User: Which surface of the TIGR01244 family phosphatase from Silanimonas sp. does this 86-residue minibinder cover?

Target: MELRCLTPELCVAGQIDPTDLPAIAEAGFGSVICNRPDGEQPDQPSWQAIEQAALQQGLRFAHLPVVGGLINAQQVQEFERLLASLPGPILAYCRSGQRCTVLWVYSQARHQAWPELLEQAARAGYDLRALAPPPQS

Starting binder: NNEEEEKALEKFYEWAKEEAKNADEIFDAADELMAEYYEQGLDLKKIVKVLEKIYEEFKKTGDEEDVKLLKRFIELLKAELKKQSQ

Computed backbone of the complex, before any changes:
Amino acid sequence: MELRCLTPELCVAGQIDPTDLPAIAEAGFGSVICNRPDGEQPDQPSWQAIEQAALQQGLRFAHLPVVGGLINAQQVQEFERLLASLPGPILAYCRSGQRCTVLWVYSQARHQAWPELLEQAARAGYDLRALAPPPQS
Amino acid sequence: NNEEEEKALEKFYEWAKEEAKNADEIFDAADELMAEYYEQGLDLKKIVKVLEKIYEEFKKTGDEEDVKLLKRFIELLKAELKKQSQ
């Protein structure tokens, strides 16, 4: 399991397995967010299997699936709400962590300068330099 | 704009055809492309068509597992497109 931390309070990852949850809890995470819809791979654990494993470790869990890069304003708003309400640090996962990272940069765009957000993503290993910022108005 | 979108789609297809090594690389590139056009009124039908062309290329020479993954990705996008058009 490879974690890529965008901030001290949010790390992202690719697909995790239910057996990873004890190590995630031991690392001090308070919550897990799944941004991956079921059925992208034949052997992909369901989000419910990950949820059950997270709850068994005392972690909070949320499912906010994003299909490919089809990210809309409601999903960004919900992701921001989850980041503000769930006990941190938070681990968000999808297939590779990229969708989680795009959600994060959009959720922070009205709070931080866009180039700074892209640099934070790049330090975590996600090159989003082609990504346009959301409209300010 | 539409011209920039069309150029990006053509570049994505050519890269996927010539350089992409597996389905995961294609998914990462597609995710980024779709997110880039999030606020611009993205024409998702064009992206699906490009992915279908890439799929046909992978069927000829690609690993069986990658071909299956790419097909599933396209099916998920089509289902999401159908929901958003309702």

Expert: The site is mostly loops, around target Glu40, Leu70, Arg95 and Leu131, with Gln98 and Arg99 on a helix. The starting binder has no reliable placement there. All structures and outcomes here come from a structural model, so they are plausible predictions that no experiment has checked. Each candidate is compared with the parent, the best design so far.

User: What happens with D31A in binder helix 2 and L44Q in helix 3?

Expert: Neither Asp31 nor Leu44 has a dependable target partner. The pair is predicted to be deleterious and is dropped. The binder's position stays uncertain, so contacts cannot explain why.

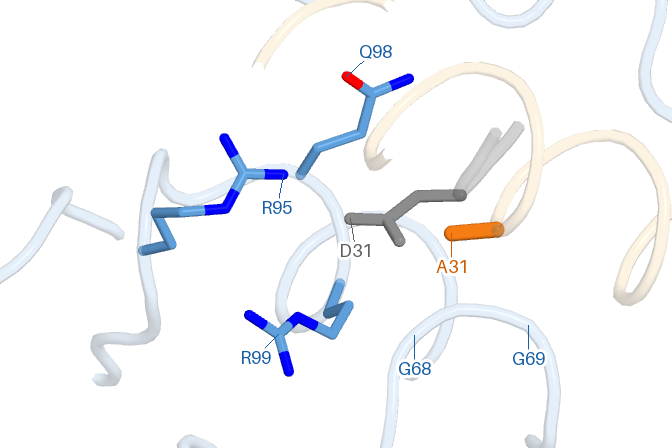
D31A near target Arg95 and Arg99, with the old side chain gray, the new one orange and target residues blue. These views use one predicted model apiece and draw its polar contacts as dashes; a bond that most other predictions lack is treated as absent in the text.

User: And E32I, in helix 2?

Expert: Binder Glu32 also has no assignable contacts. The candidate scores far above the parent and replaces it. Ile32 rests against target Gln98, suggesting that a branched, nonpolar side chain suits this spot better than an acid.

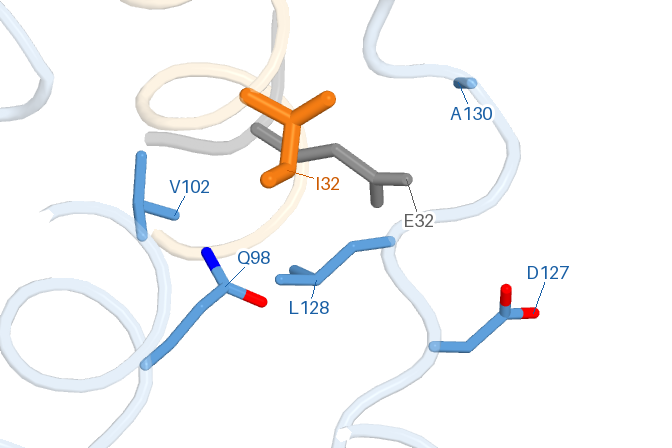
E32I beside target Gln98, Val102 and Leu128.

User: What about F73D, in helix 4?

Expert: Binder Phe73 only grazes target Gly68. The change is predicted to weaken binding greatly and is discarded. Asp73 forms a salt bridge with target Arg95, but binder Phe27, Met34 and Ala35 lose contacts with target Arg95, Gly68 and Gly69, respectively. The ring may help hold helix 2 in place.

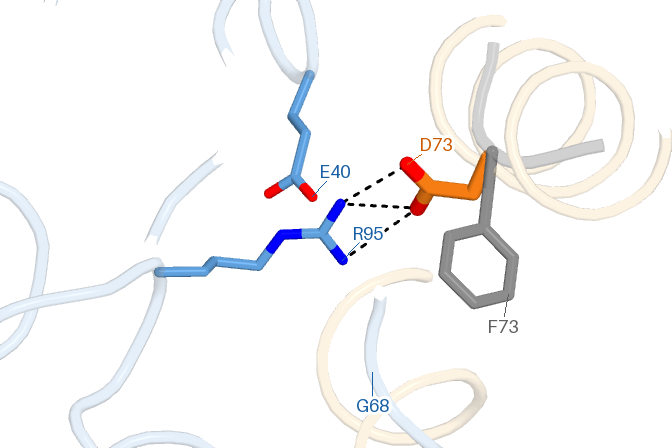
F73D with target Glu40, Gly68 and Arg95.

User: How does I32F fare?

Expert: Binder Ile32 lies against target Gln98. By the model, this candidate is much less likely to bind, so isoleucine stays. Phe32 reaches target Leu128, Ala130 and Leu131 instead, while binder Asp31 and Glu36 lose hydrogen bonds to the target backbone. The bulkier ring probably shifts the helix.

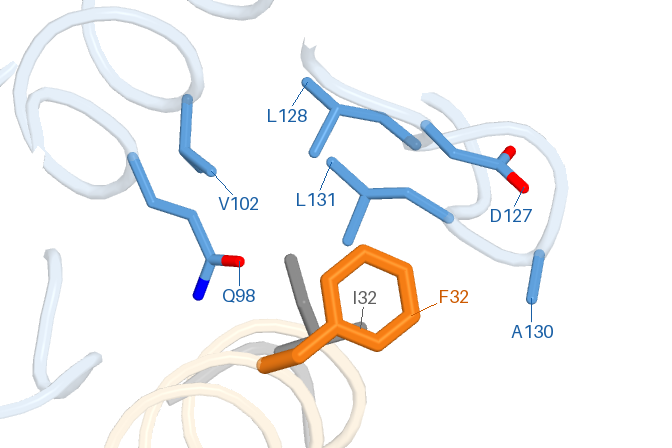
I32F among target Gln98, Leu128, Ala130 and Leu131.

User: What do L42Y and L76I do together?

Expert: Binder Leu42, in a loop, has no lasting target contact, and Leu76, in helix 4, meets target Glu40. The pair is predicted to be beneficial, and both are carried forward. Tyr42 likewise lacks a stable partner, and Ile76 still meets Glu40. Elsewhere, binder Asp28 gains a hydrogen bond to target Ser96, and binder Asp31 a salt bridge to target Arg95, while hydrogen bonds to target Gly69 and Tyr106 disappear. The binder may settle differently, but neither change can be credited alone.

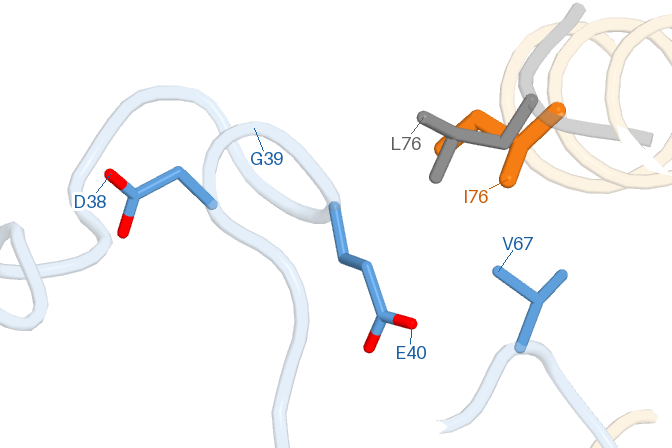
L76I near target Glu40 and Val67.

User: What follows from I32R?

Expert: Binder Ile32 offers target Gln98 a nonpolar surface. Arginine scores far below it and is not kept. Arg32 hydrogen-bonds to Gln98 and touches target Leu128, but binder Tyr38 and Glu39 part from target Leu70 and Pro134. Accommodating the long, charged side chain may disturb the rest of helix 2.

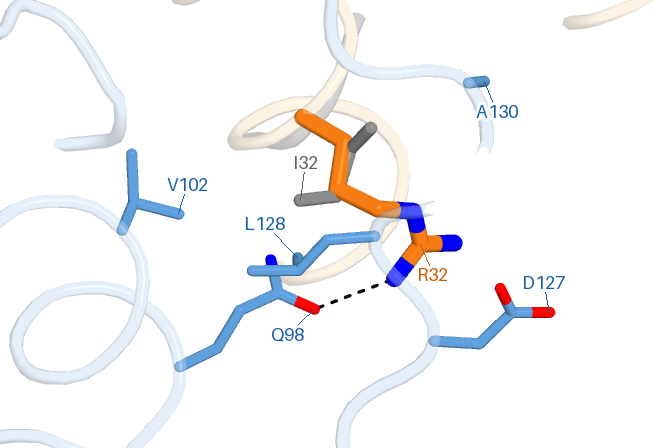
I32R beside target Gln98 and Leu128.

User: And D31N?

Expert: Binder Asp31 touches target Gly68 and forms salt bridges with target Arg95 and Arg99. The change is predicted to weaken binding, so the parent stands. Asn31 keeps the Gly68 contact but neither bridge. Since the two side chains are similar in size, charge is the likely difference.

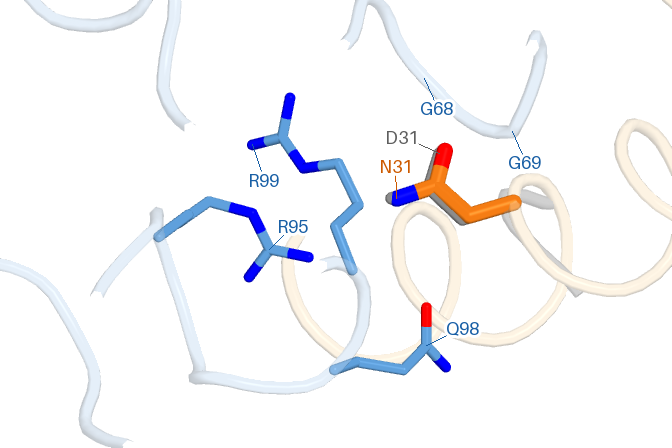
D31N with target Gly68, Arg95 and Arg99.

User: How about D31P with L44Q?

Expert: Binder Asp31 pairs with those arginines, and binder Leu44 leans on target Leu70. This combination is predicted to be strongly deleterious and is dropped. The binder no longer has a reliable placement. Proline removes the charge and could distort helix 2, while glutamine makes a nonpolar contact polar, but their effects cannot be separated.

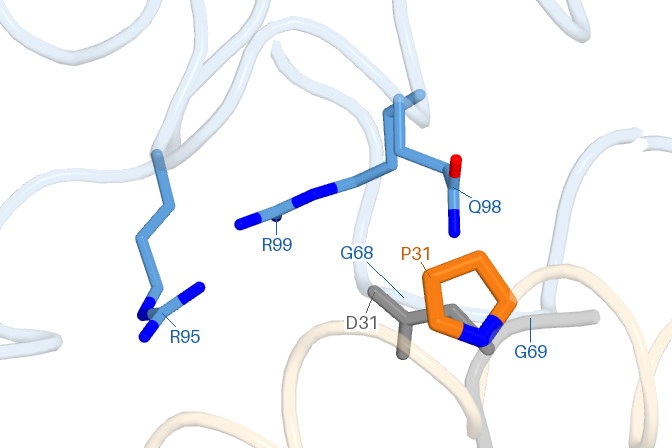
D31P near target Gly68, Arg95 and Arg99.

User: What does R72Q do in helix 4?

Expert: Binder Arg72 hydrogen-bonds to the backbone of target Gly39 and lies along target Glu40. The candidate scores below the parent and is set aside. Gln72 only skims that loop, and binder Met34 loses target Gly68 and Gly69. Arginine's reach and positive charge probably suit this acidic loop.

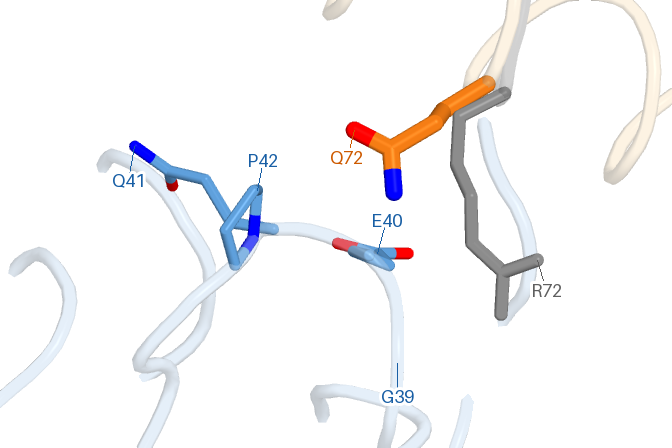
R72Q beside target Gly39, Glu40, Gln41 and Pro42.

User: What is the prediction for D31S?

Expert: Binder Asp31 bridges target Arg95 and Arg99. With serine, binding is predicted to be much weaker, so the change is rejected. Ser31 just brushes target Gly68, Gly69 and Gln98, and binder Tyr38 loses target Leu70. Serine lacks both charge and reach, which may explain why it fares worse than asparagine.

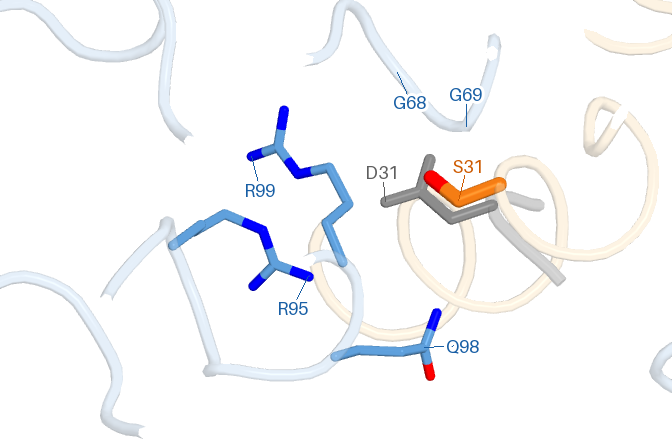
D31S with target Gly68, Gly69 and Gln98.

User: And I32G?

Expert: Binder Ile32 still sits against target Gln98. The candidate scores far below the parent, which stays. Gly32 makes only faint contact with target Leu131, and binder Leu69 loses target Gln41. Glycine probably leaves a gap and may loosen the helix.

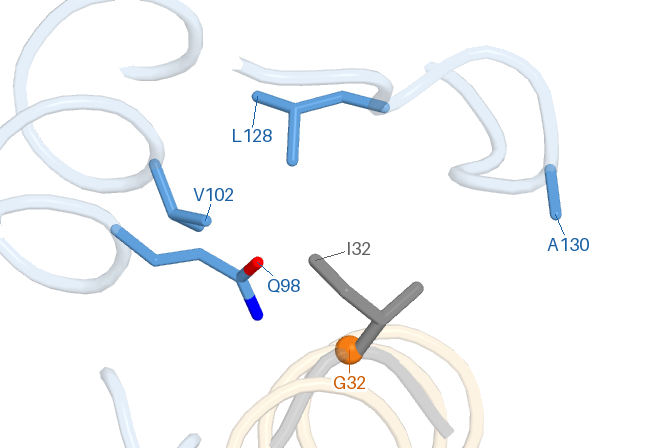
I32G near target Gln98, Val102 and Leu128.

User: How does L44Y compare?

Expert: Binder Leu44 contacts target Leu70. Tyrosine makes the design far less likely to bind, by the model, and is not retained. Tyr44 still reaches Leu70, but binder Tyr38 no longer does, and binder Ala35 loses target Gly69. The larger ring may crowd its neighbours.

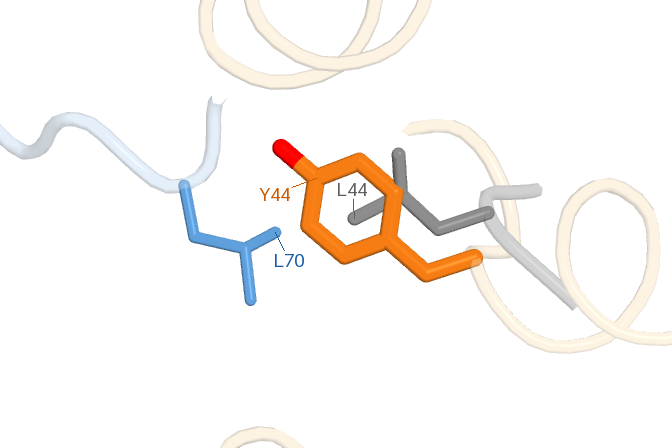
L44Y beside target Leu70.

User: What about D31E?

Expert: Binder Asp31 engages target Gly68, Arg95 and Arg99. The change is predicted to strengthen binding, and this candidate becomes the parent. Glu31 keeps those contacts, lies against Arg99 and hydrogen-bonds to target Gln98. Binder Ala35 also gains a backbone hydrogen bond with target Gly69. The extra methylene probably lets the same charge reach its partners more comfortably.

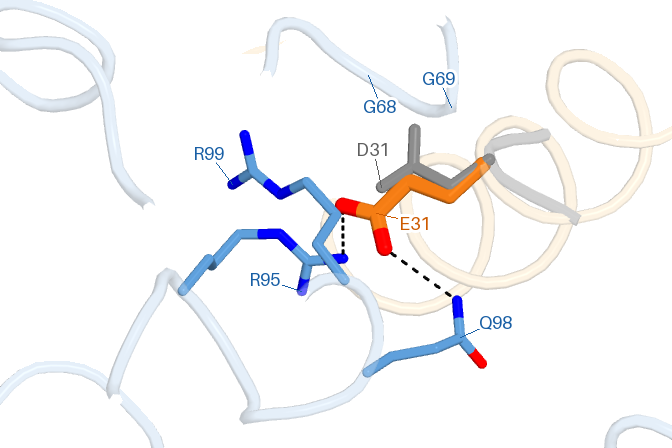
D31E among target Arg95, Gln98 and Arg99.

User: What happens with E36S in helix 2 and L77V in helix 4?

Expert: Binder Glu36 grazes target Ala130 and Leu131, while binder Leu77 rests on target Leu70. The pair is predicted to be neutral and is not adopted. Ser36 hydrogen-bonds to the backbone of target Ala130 and Ala132, but Val77 hardly reaches Leu70, and binder Glu31 loses its bond to target Gln98. Gains and losses may cancel.

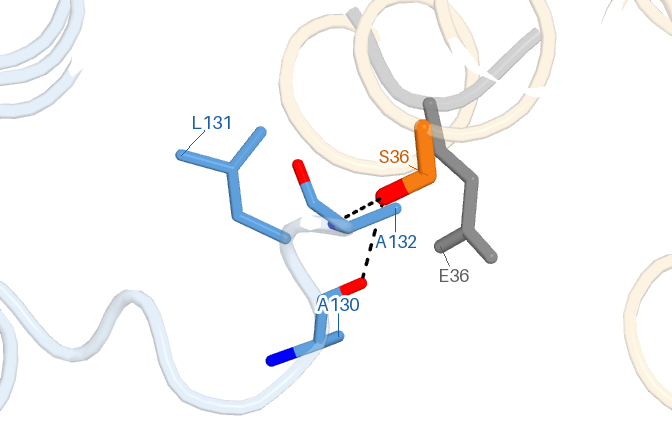
E36S near target Ala130, Leu131 and Ala132.

User: And L77V alone?

Expert: Binder Leu77 is part of the group around target Leu70. This candidate scores about level with the parent, so leucine remains. Val77 lightly touches target Val67 and Leu70, and binder Ala35 loses its hydrogen bond to target Gly69. Neighbouring side chains may cover Leu70 well enough. The result suggests that E36S had little net effect too.

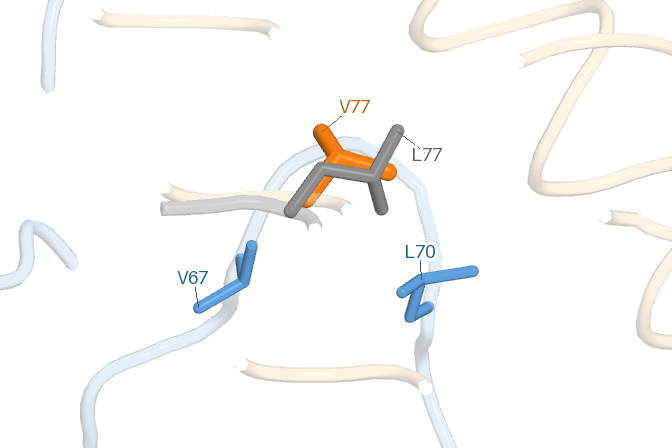
L77V with target Val67 and Leu70.

User: What does E80L do in helix 4?

Expert: Binder Glu80 lies across target Val67 and Leu70. The change is predicted to be highly deleterious and is discarded. Leu80 keeps only Val67, and binder Leu77 and Leu81 also lose Leu70. Branched leucine may fit this nonpolar patch less well than glutamate's slender stem.

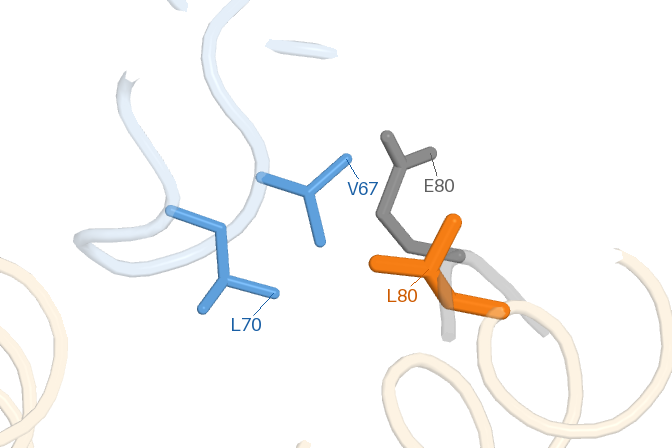
E80L beside target Val67 and Leu70.

User: How about E39M, in helix 2?

Expert: Binder Glu39 rests on target Pro134 and Pro135. By the model, the candidate is about as likely to bind as the parent, which is kept. Met39 retains both prolines and adds target Tyr106. A long, flexible side chain seems sufficient here, with or without charge.

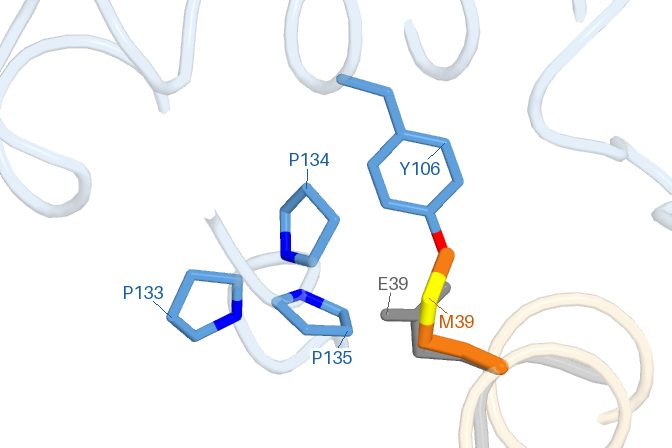
E39M near target Tyr106, Pro134 and Pro135.

User: Which design is best overall?

Expert: The one carrying D31E, E32I, L42Y and L76I. It scores far above the start, and its interface is predicted with confidence.

Final binder: NNEEEEKALEKFYEWAKEEAKNADEIFDAAEILMAEYYEQGYDLKKIVKVLEKIYEEFKKTGDEEDVKLLKRFIEILKAELKKQSQ

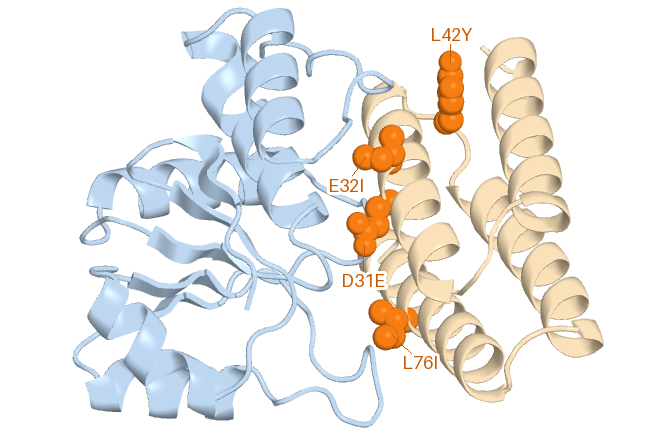
The final complex, with the target pale blue, the binder pale orange and side chains that differ from the start as orange spheres.

User: What does this target want from a binder?

Expert: The predictions favor acids on helix 2 facing the target's arginines. Binder Asp24, Asp28 and Glu31 pair with target Arg95, and Glu31 also reaches target Arg99. At binder position 31, glutamate does best, and uncharged replacements fall below aspartate. At position 32, the model prefers medium-sized, nonpolar isoleucine against target Gln98 and Leu131, and disfavors charge, an aromatic ring or glycine.

Binder Met34, Tyr38, Leu44, Leu77, Glu80 and Leu81 surround target Leu70, while binder Arg72 and Ile76 meet target Glu40. The predictions tolerate E39M and L77V, but argue against tyrosine at binder position 44, glutamine at 72, aspartate at 73 and leucine at 80. Overall, they favor preserving the packing along the target's Gly68 to Leu70 loop over gaining a polar contact at its expense.